The target is a PadR family transcriptional regulator from Micrococcales, or possibly one domain of it. The site spans helices, a strand and nearby loops, and mixes aromatic and charged side chains.

Target sequence: MLPLVVLQLIQQEESYGYELVERLTALDLEVSTGLVYPVLNRLERDSLVTTFSRSSPSGPPRKYFALTDAGEIALAVARHQWEQTATAVSEAIELERQ

The binder is an antibody Fv, which starts as: VH: EVQLVESGGGLVKPGGSLKLSCTASGFTFSDYDMSWVRQTPEKRLEWVAFIENKDGKTYYPDTVKGRFTISRDNAENTLYLQMSSLKSEDTAIYYCARNGMDGLDYWGLGTTLTVSS VL: DIQMTQSPSSLSASLGGRVTITCKASQDIEKDLAWYQHKPGKGPRLLIHYASLREPGIPSRFSGSGSGRDYSFSISNLEPEDVATYYCLQTYGSYSFGAGTKLELK

Computed backbone of the complex, before any changes:
Amino acid sequence: MLPLVVLQLIQQEESYGYELVERLTALDLEVSTGLVYPVLNRLERDSLVTTFSRSSPSGPPRKYFALTDAGEIALAVARHQWEQTATAVSEAIELERQ
Amino acid sequence: EVQLVESGGGLVKPGGSLKLSCTASGFTFSDYDMSWVRQTPEKRLEWVAFIENKDGKTYYPDTVKGRFTISRDNAENTLYLQMSSLKSEDTAIYYCARNGMDGLDYWGLGTTLTVSS
Amino acid sequence: DIQMTQSPSSLSASLGGRVTITCKASQDIEKDLAWYQHKPGKGPRLLIHYASLREPGIPSRFSGSGSGRDYSFSISNLEPEDVATYYCLQTYGSYSFGAGTKLELK
Repeated sequence: MLPLVVLQLIQQEESYGYELVERLTALDLEVSTGLVYPVLNRLERDSLVTTFSRSSPSGPPRKYFALTDAGEIALAVARHQWEQTATAVSEAIELERQ
Repeated sequence: EVQLVESGGGLVKPGGSLKLSCTASGFTFSDYDMSWVRQTPEKRLEWVAFIENKDGKTYYPDTVKGRFTISRDNAENTLYLQMSSLKSEDTAIYYCARNGMDGLDYWGLGTTLTVSS
Repeated sequence: DIQMTQSPSSLSASLGGRVTITCKASQDIEKDLAWYQHKPGKGPRLLIHYASLREPGIPSRFSGSGSGRDYSFSISNLEPEDVATYYCLQTYGSYSFGAGTKLELK
């Protein structure tokens, strides 16, 4: 699930949007900025990530993303739900072999 | 489909004022930063204003700072550019543009401002 | 202010051919560079962003590369619809555009 992976990557290291696309591609997740940007915007609107910038005040800033306390909680919940799903899928596949 | 439609251009004398509007559709306007960019008669493109979606922070190049004000109304899906103390150098086609992750991913067709005595 | 030096100012090339346009920044811009196609009566169209990433729906015959201060944009297998003016944009600091390159077919 793309939102889970995005939260996980941001927790590991604060990133700007293109850096996240590169990191997702390194995981063999072929994503475009058209898929990643709406996810980041929704996470920011939901207060799960926050932004800060390093550009001068005279121009549009490059935005970096970091988790909020709520984002850390959401990540932990999403990781747990993923682990339960992965276990259930593995069990279903093993039943088929039997 | 993403659409940006500018309006409000016209002929203005030096020192005058004009307000441009841009109506957005086909996307959640409040999720995007927005910009104004102009094309001069010499076919040069110049960024002139930027506004953030969340905090409404604004940025301008020195050439227009203090004379131009970008604003937005998220309830009306509309972007504005208030221009004052207009100079002949401000003559251009003004484009409304949506900021993507890097740069400007969708542009309108433009509206023309002519500043002439 | 970051200045973008785009060259050449115009190009003439044959159908099916290949062209290359360059932009040089006055400082390192860390790949924060986009390439646009602009046709009369339309708004500019984003082709390439972050120096080399194609926007969805852009054919693979459009490509970009570069880092630091030096960036290139190429069109291979030229088609009639490629007649346009092309611009680079840096987004590292306050935005600035190259002067443009007008592409014509022979």

Numbering is sequential along each chain. Binder residues are marked VH or VL, and unmarked residues are the target's. Every structure and binding outcome here is computed rather than measured. The starting design, our first lead, has no reliably predicted pose.

## Variant 1: VH 102 and VL 56

Changing VH aspartate 102 to tryptophan and VL proline 56 to tyrosine gives a variant that underperforms the start in silico. These edits put aromatic rings into CDR-H3 and CDR-L2, but neither design settles into a dependable pose, so contacts cannot explain the result.

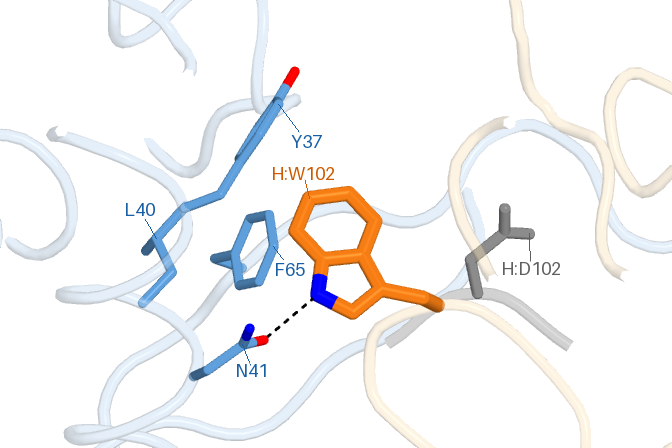
VH aspartate 102 to tryptophan near Tyr37, Leu40 and Phe65, with the old binder laid onto the new pose (old side chain gray, new orange, target residues blue). These views use one predicted model apiece and draw its polar contacts as dashes; the text follows the consensus of the predictions, so the two can differ.

## Variant 2: VL 92

With VL tyrosine 92 to phenylalanine, predicted affinity is higher. A credible pose emerges, with this CDR-L3 ring against Arg62. Dropping the hydroxyl may suit that contact, though there is no trustworthy earlier pose for comparison. This becomes the current lead.

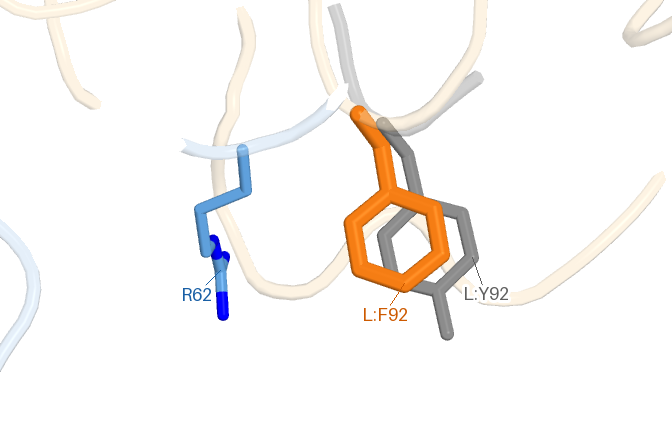
VL tyrosine 92 to phenylalanine, beside Arg62.

## Variant 3: VH 30 and 32

VH serine 30 to glycine, together with VH tyrosine 32 to asparagine, ranks worse than the current lead. In CDR-H1, the serine grazes Arg45 and the tyrosine rests on Tyr37. With both replaced, the pose becomes uncertain, and neither edit can be singled out.

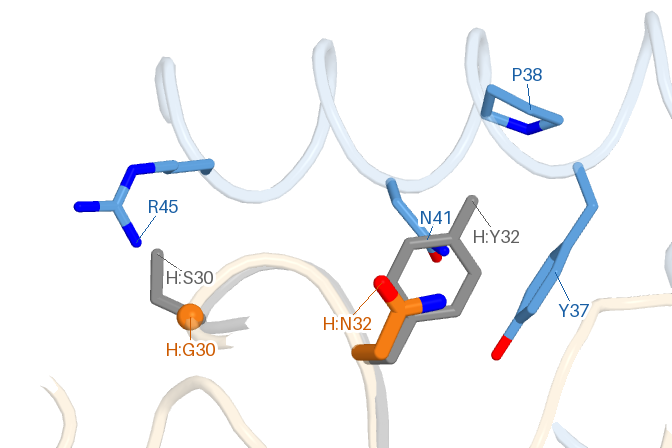
VH serine 30 to glycine and VH tyrosine 32 to asparagine near Tyr37 and Arg45, with the variant laid onto the earlier pose.

## Variant 4: VH 101

Editing VH methionine 101 to phenylalanine is expected to give a weaker binder. The methionine nestles among Gly17, Tyr18, Thr33, Val36 and Tyr37, whereas the variant has no clear pose. A rigid ring may be hard to accommodate in CDR-H3 as it currently stands.

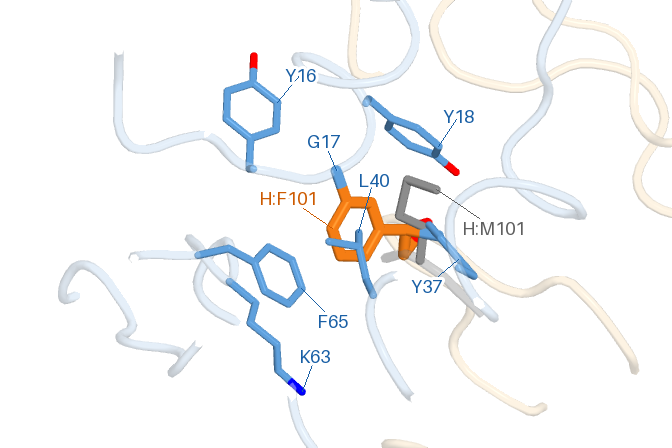
VH methionine 101 to phenylalanine, near Gly17, Tyr18 and Tyr37.

## Variant 5: VH 33

VH aspartate 33 to tryptophan ranks far worse. This CDR-H1 aspartate forms a salt bridge with Lys63, and with tryptophan the pose is no longer reliable. The lost charge, the added bulk or both could be responsible.

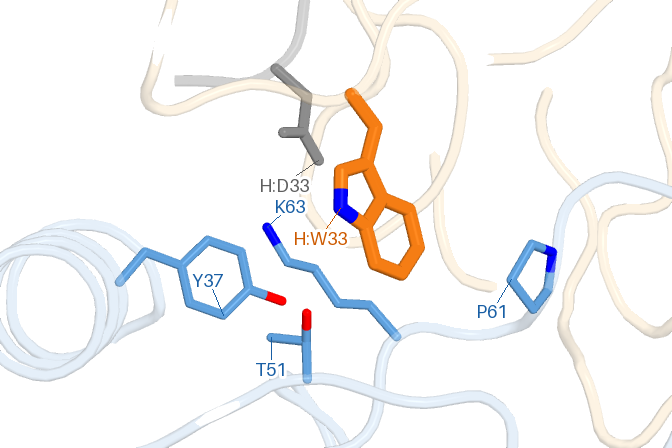
VH aspartate 33 to tryptophan, near Tyr37, Pro61 and Lys63.

## Variant 6: VH 100

Predicted affinity is much higher with VH glycine 100 to isoleucine. Glycine offers a backbone hydrogen bond to Tyr37, while isoleucine lays a hydrophobic side chain across Thr33 and Tyr37, plausibly covering surface that glycine leaves bare.

Other contacts shift too. VH Lys54 gains a salt bridge with Glu44, the VH Gly103 backbone bonds to Tyr18, and VH Asp102 leaves Tyr18 to hydrogen bond with Tyr16 in place of VL Tyr50. The edit is carried forward.

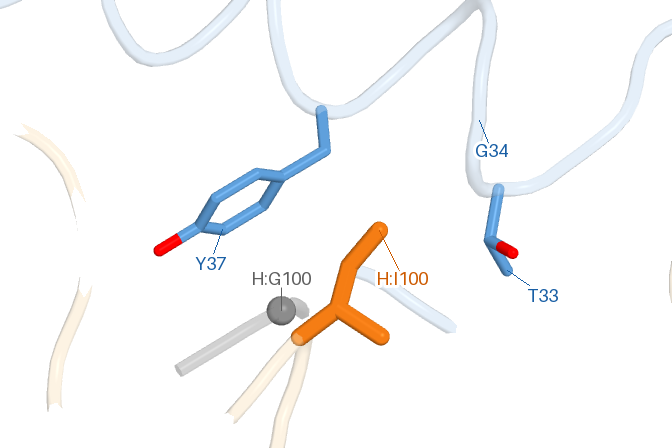
VH glycine 100 to isoleucine, beside Thr33, Gly34 and Tyr37.

## Variant 7: VH 100

VH isoleucine 100 to leucine ranks about level with the current lead. Leucine covers the same Thr33 and Tyr37 and adds a backbone hydrogen bond to Tyr18. The branching pattern seems to matter little, and isoleucine stays.

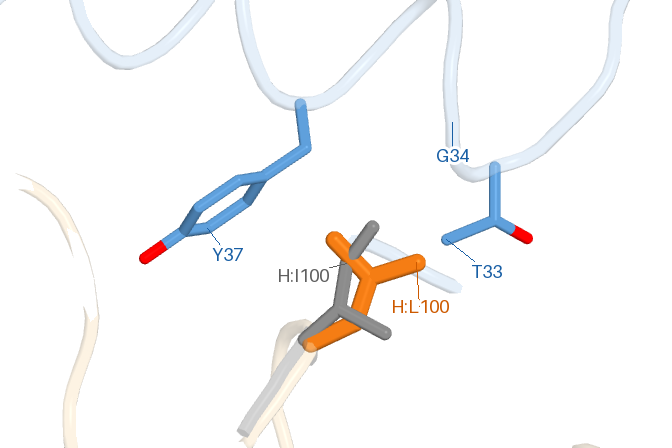
VH isoleucine 100 to leucine, beside Thr33 and Tyr37.

## Variant 8: VL 50

Changing VL tyrosine 50 to phenylalanine makes for a much weaker predicted binder. The CDR-L2 ring keeps Tyr18 and Glu22 but loses Tyr16. Although VL Phe92 picks up Arg62, CDR-H3 loosens: VH Ile100 leaves Tyr37, VH Met101 leaves Thr33, and VH Asp102 loses its bond to Tyr16. The hydroxyl may help seat the ring in this partly polar patch, steadying its neighbours.

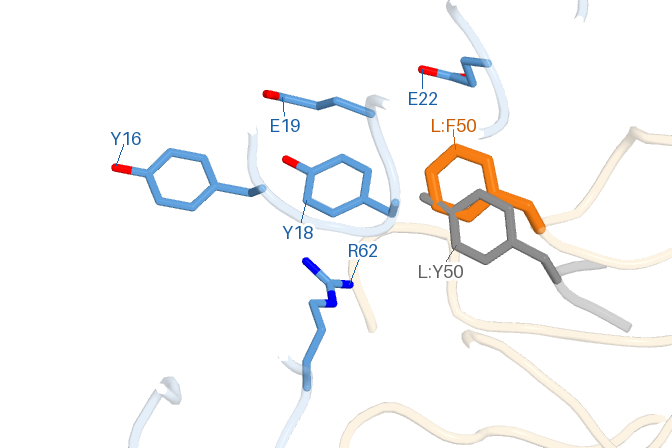
VL tyrosine 50 to phenylalanine, near Tyr16, Tyr18 and Glu22.

## Variant 9: VH 99 and 100

Combining VH asparagine 99 to leucine with VH isoleucine 100 to leucine underperforms badly in silico. VH Leu100 still covers Thr33 and Tyr37 and was harmless alone, which points to VH 99. Neither residue there holds a steady target contact, so the asparagine may instead support the shape of CDR-H3. Elsewhere, VL His49 loses its hydrogen bond to Thr33, while contacts appear at Ser58 and Gly59.

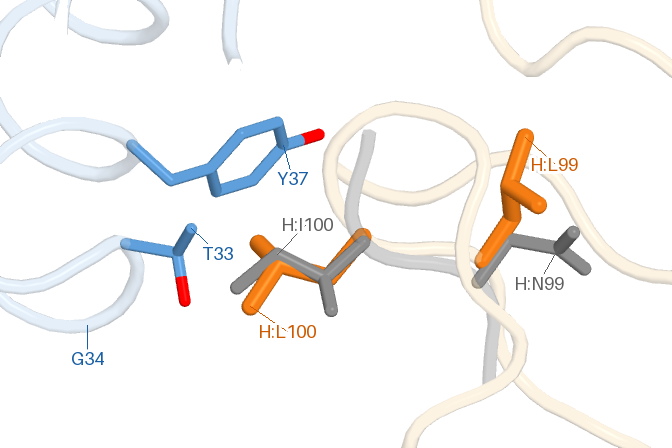
VH asparagine 99 to leucine and VH isoleucine 100 to leucine, near Thr33 and Tyr37.

## Variant 10: VH 101 and 102

Pairing VH methionine 101 to phenylalanine with VH aspartate 102 to leucine outperforms the current lead in silico. The ring keeps methionine's contacts with Gly17, Tyr18, Thr33 and Tyr37 and also reaches Leu40. Leucine gives up aspartate's hydrogen bond to Tyr16 and lies against Pro60, Pro61 and Arg62, where the prolines suit a nonpolar partner. The VH Asp33 salt bridge to Lys63 disappears, evidently at a tolerable cost.

The same phenylalanine hurt in variant 4, so its value probably depends on its neighbours at VH 100 and 102. Both edits join the lead, with neither credited alone.

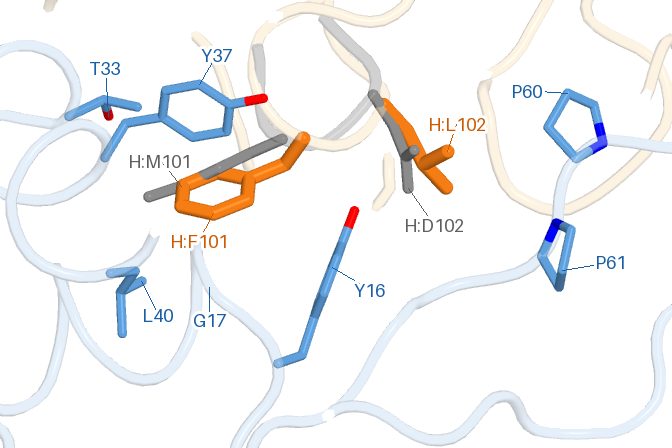
VH methionine 101 to phenylalanine and VH aspartate 102 to leucine, near Tyr37, Leu40, Pro60 and Pro61.

## Variant 11: VH 103

VH glycine 103 to alanine leaves predicted affinity essentially unchanged. The backbone hydrogen bond to Tyr18 fades to a light touch, while VL His49 gains a bond to that residue, perhaps offsetting this and small losses at Tyr16 and Glu19. Glycine stays.

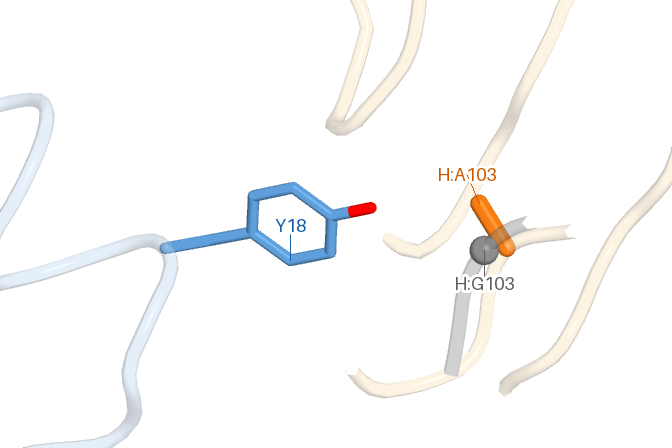
VH glycine 103 to alanine, beside Tyr18.

## Variant 12: VH 100

With VH isoleucine 100 to glycine, the design ranks far worse. Packing on Thr33 and Tyr37 and a backbone bond to Tyr18 give way to a faint contact with Tyr37. VH Phe101 also loses Tyr18, and VH Leu102 shifts from Pro60 to Tyr18. A side chain here appears to position the loop as well as cover the target.

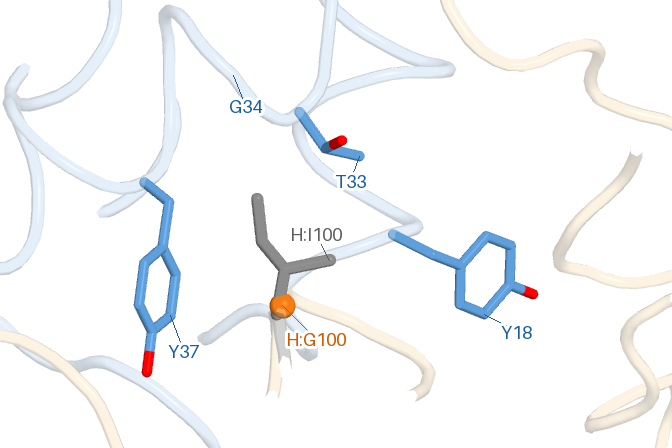
VH isoleucine 100 to glycine, near Tyr18, Thr33 and Tyr37.

## Variant 13: VL 92

VL phenylalanine 92 to leucine is expected to bind about as well as the current lead. By now the ring only brushes Arg54 and Ser56, and leucine similarly skims Ser56, Pro57 and Arg62. The position looks peripheral, and phenylalanine is kept.

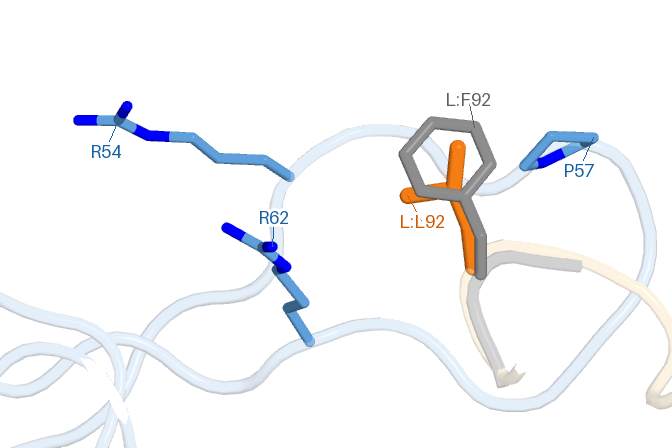
VL phenylalanine 92 to leucine, near Arg54, Pro57 and Arg62.

## Variant 14: VL 29

The ranking hardly moves with VL isoleucine 29 to valine. Neither side chain at this CDR-L1 position makes lasting contact with the target, which fits the neutral result. The lead is unchanged.

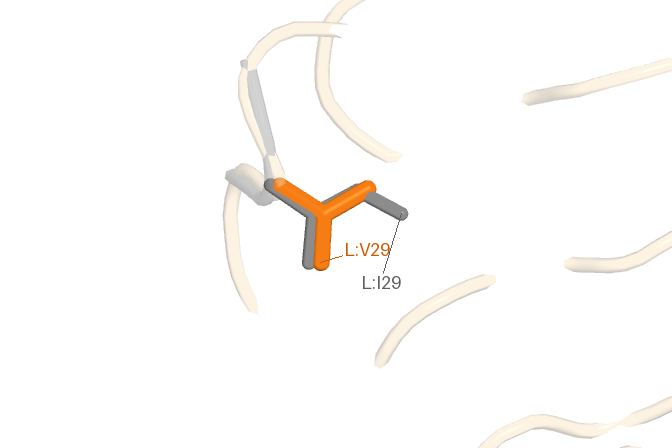
VL isoleucine 29 to valine, with no target residue close enough to draw.

## Variant 15: VH 101 and 102

For VH phenylalanine 101 to leucine plus VH leucine 102 to valine, predicted affinity is much lower. VH Leu101 no longer reaches Leu40, and VH Val102 swaps firm packing on Pro60, Pro61 and Arg62 for glancing contacts with Tyr16, Tyr18 and Pro61. The returning VH Asp33 salt bridge to Lys63 does not compensate. Both replacements are hydrophobic, so size and shape probably matter, though their effects cannot be separated.

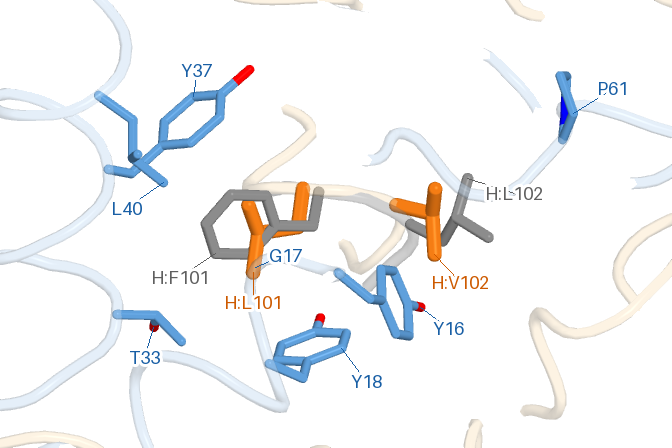
VH phenylalanine 101 to leucine and VH leucine 102 to valine, near Tyr18, Leu40 and Pro61.

## Variant 16: VH 100

VH isoleucine 100 to valine performs on a par with the current lead in silico. Valine preserves the packing on Thr33 and Tyr37 and the backbone bond to Tyr18. A small branched side chain seems sufficient, though isoleucine remains.

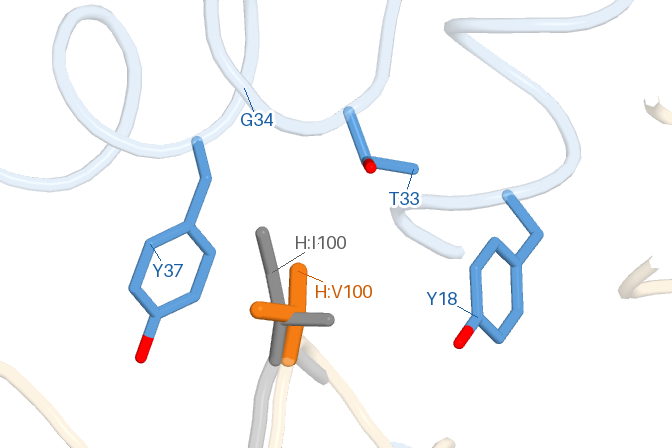
VH isoleucine 100 to valine, near Tyr18, Thr33 and Tyr37.

## Variant 17: VH 32

On its own, VH tyrosine 32 to asparagine ranks about the same, and is not adopted. Contact with Tyr37 thins, and VL Asp32 loses a hydrogen bond to Tyr16. The decline in variant 3 may therefore reflect its VH 30 edit, or an earlier lead more reliant on this ring.

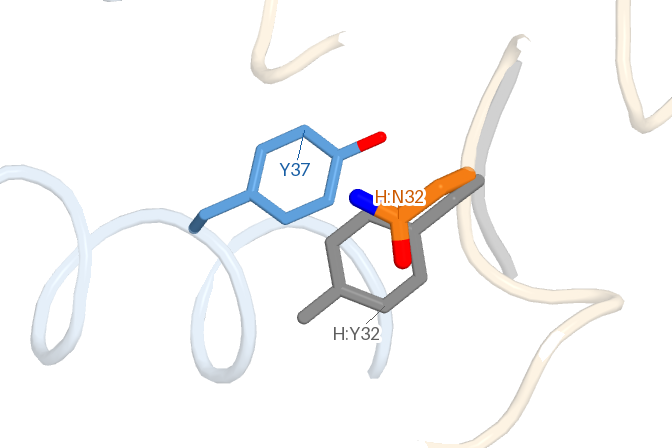
VH tyrosine 32 to asparagine, beside Tyr37.

## Variant 18: VH 50 and 101

VH phenylalanine 50 to tyrosine with VH phenylalanine 101 to serine is expected to be a far weaker binder. The CDR-H2 ring sits on Pro60 either way, but serine retains only Tyr37, abandoning Gly17, Tyr18, Thr33 and Leu40. VH Leu102 also slips off Pro60 and Pro61, while VH Asp33 regains Lys63. The small, polar serine is the likelier cause, although it is not tested alone.

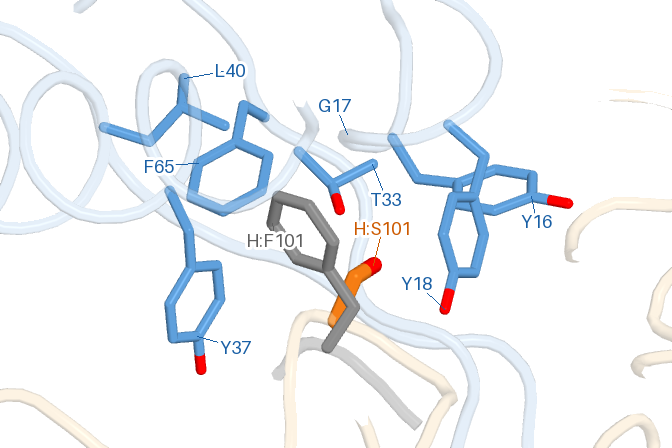
VH phenylalanine 101 to serine, near Tyr18, Thr33, Tyr37 and Leu40.

## What the target wants

The best design overall is variant 10, which ranks far better than the start and has a confidently predicted interface. It carries VL Phe92 and VH Ile100, Phe101 and Leu102.

Final sequence: VH: EVQLVESGGGLVKPGGSLKLSCTASGFTFSDYDMSWVRQTPEKRLEWVAFIENKDGKTYYPDTVKGRFTISRDNAENTLYLQMSSLKSEDTAIYYCARNIFLGLDYWGLGTTLTVSS VL: DIQMTQSPSSLSASLGGRVTITCKASQDIEKDLAWYQHKPGKGPRLLIHYASLREPGIPSRFSGSGSGRDYSFSISNLEPEDVATYYCLQTFGSYSFGAGTKLELK

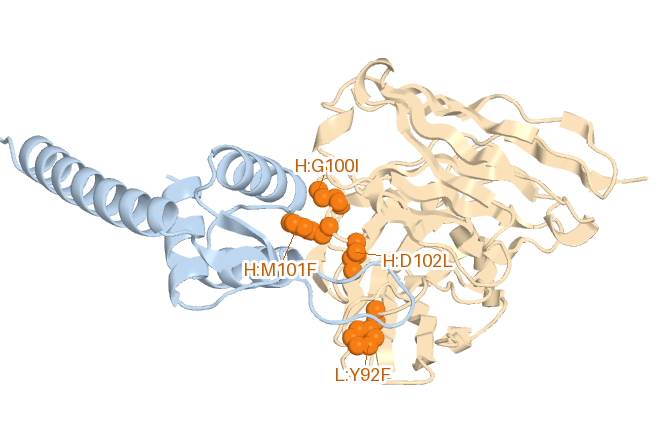
The final complex, with the target pale blue, the binder pale orange and side chains that differ from the start as orange spheres.

The predictions favor a hydrophobic CDR-H3 at the heart of the interface. VH 100 needs an aliphatic side chain over Thr33 and Tyr37, whether isoleucine, leucine or valine. Alongside it, phenylalanine at VH 101 and leucine at VH 102 work as a pair, spanning from Tyr18 and Leu40 to the Pro60 loop. VL 50 prefers tyrosine, hydroxyl included, against Tyr16, Tyr18, Glu19 and Glu22.

Around this core, the model places VH Trp47, Phe50 and Tyr59 on Pro60, and complementary charges opposite Glu22, Glu44, Arg45, Arg54 and Arg62, though these are largely untested. VH 32, VH 103, VL 29 and VL 92 tolerate the edits tried late in the series.

The computed results argue against glycine at VH 100, shrinking the VH 101–102 pair, phenylalanine at VL 50 and tryptophan at VH 33. They also favor keeping asparagine at VH 99, even though it has no steady contact with the target.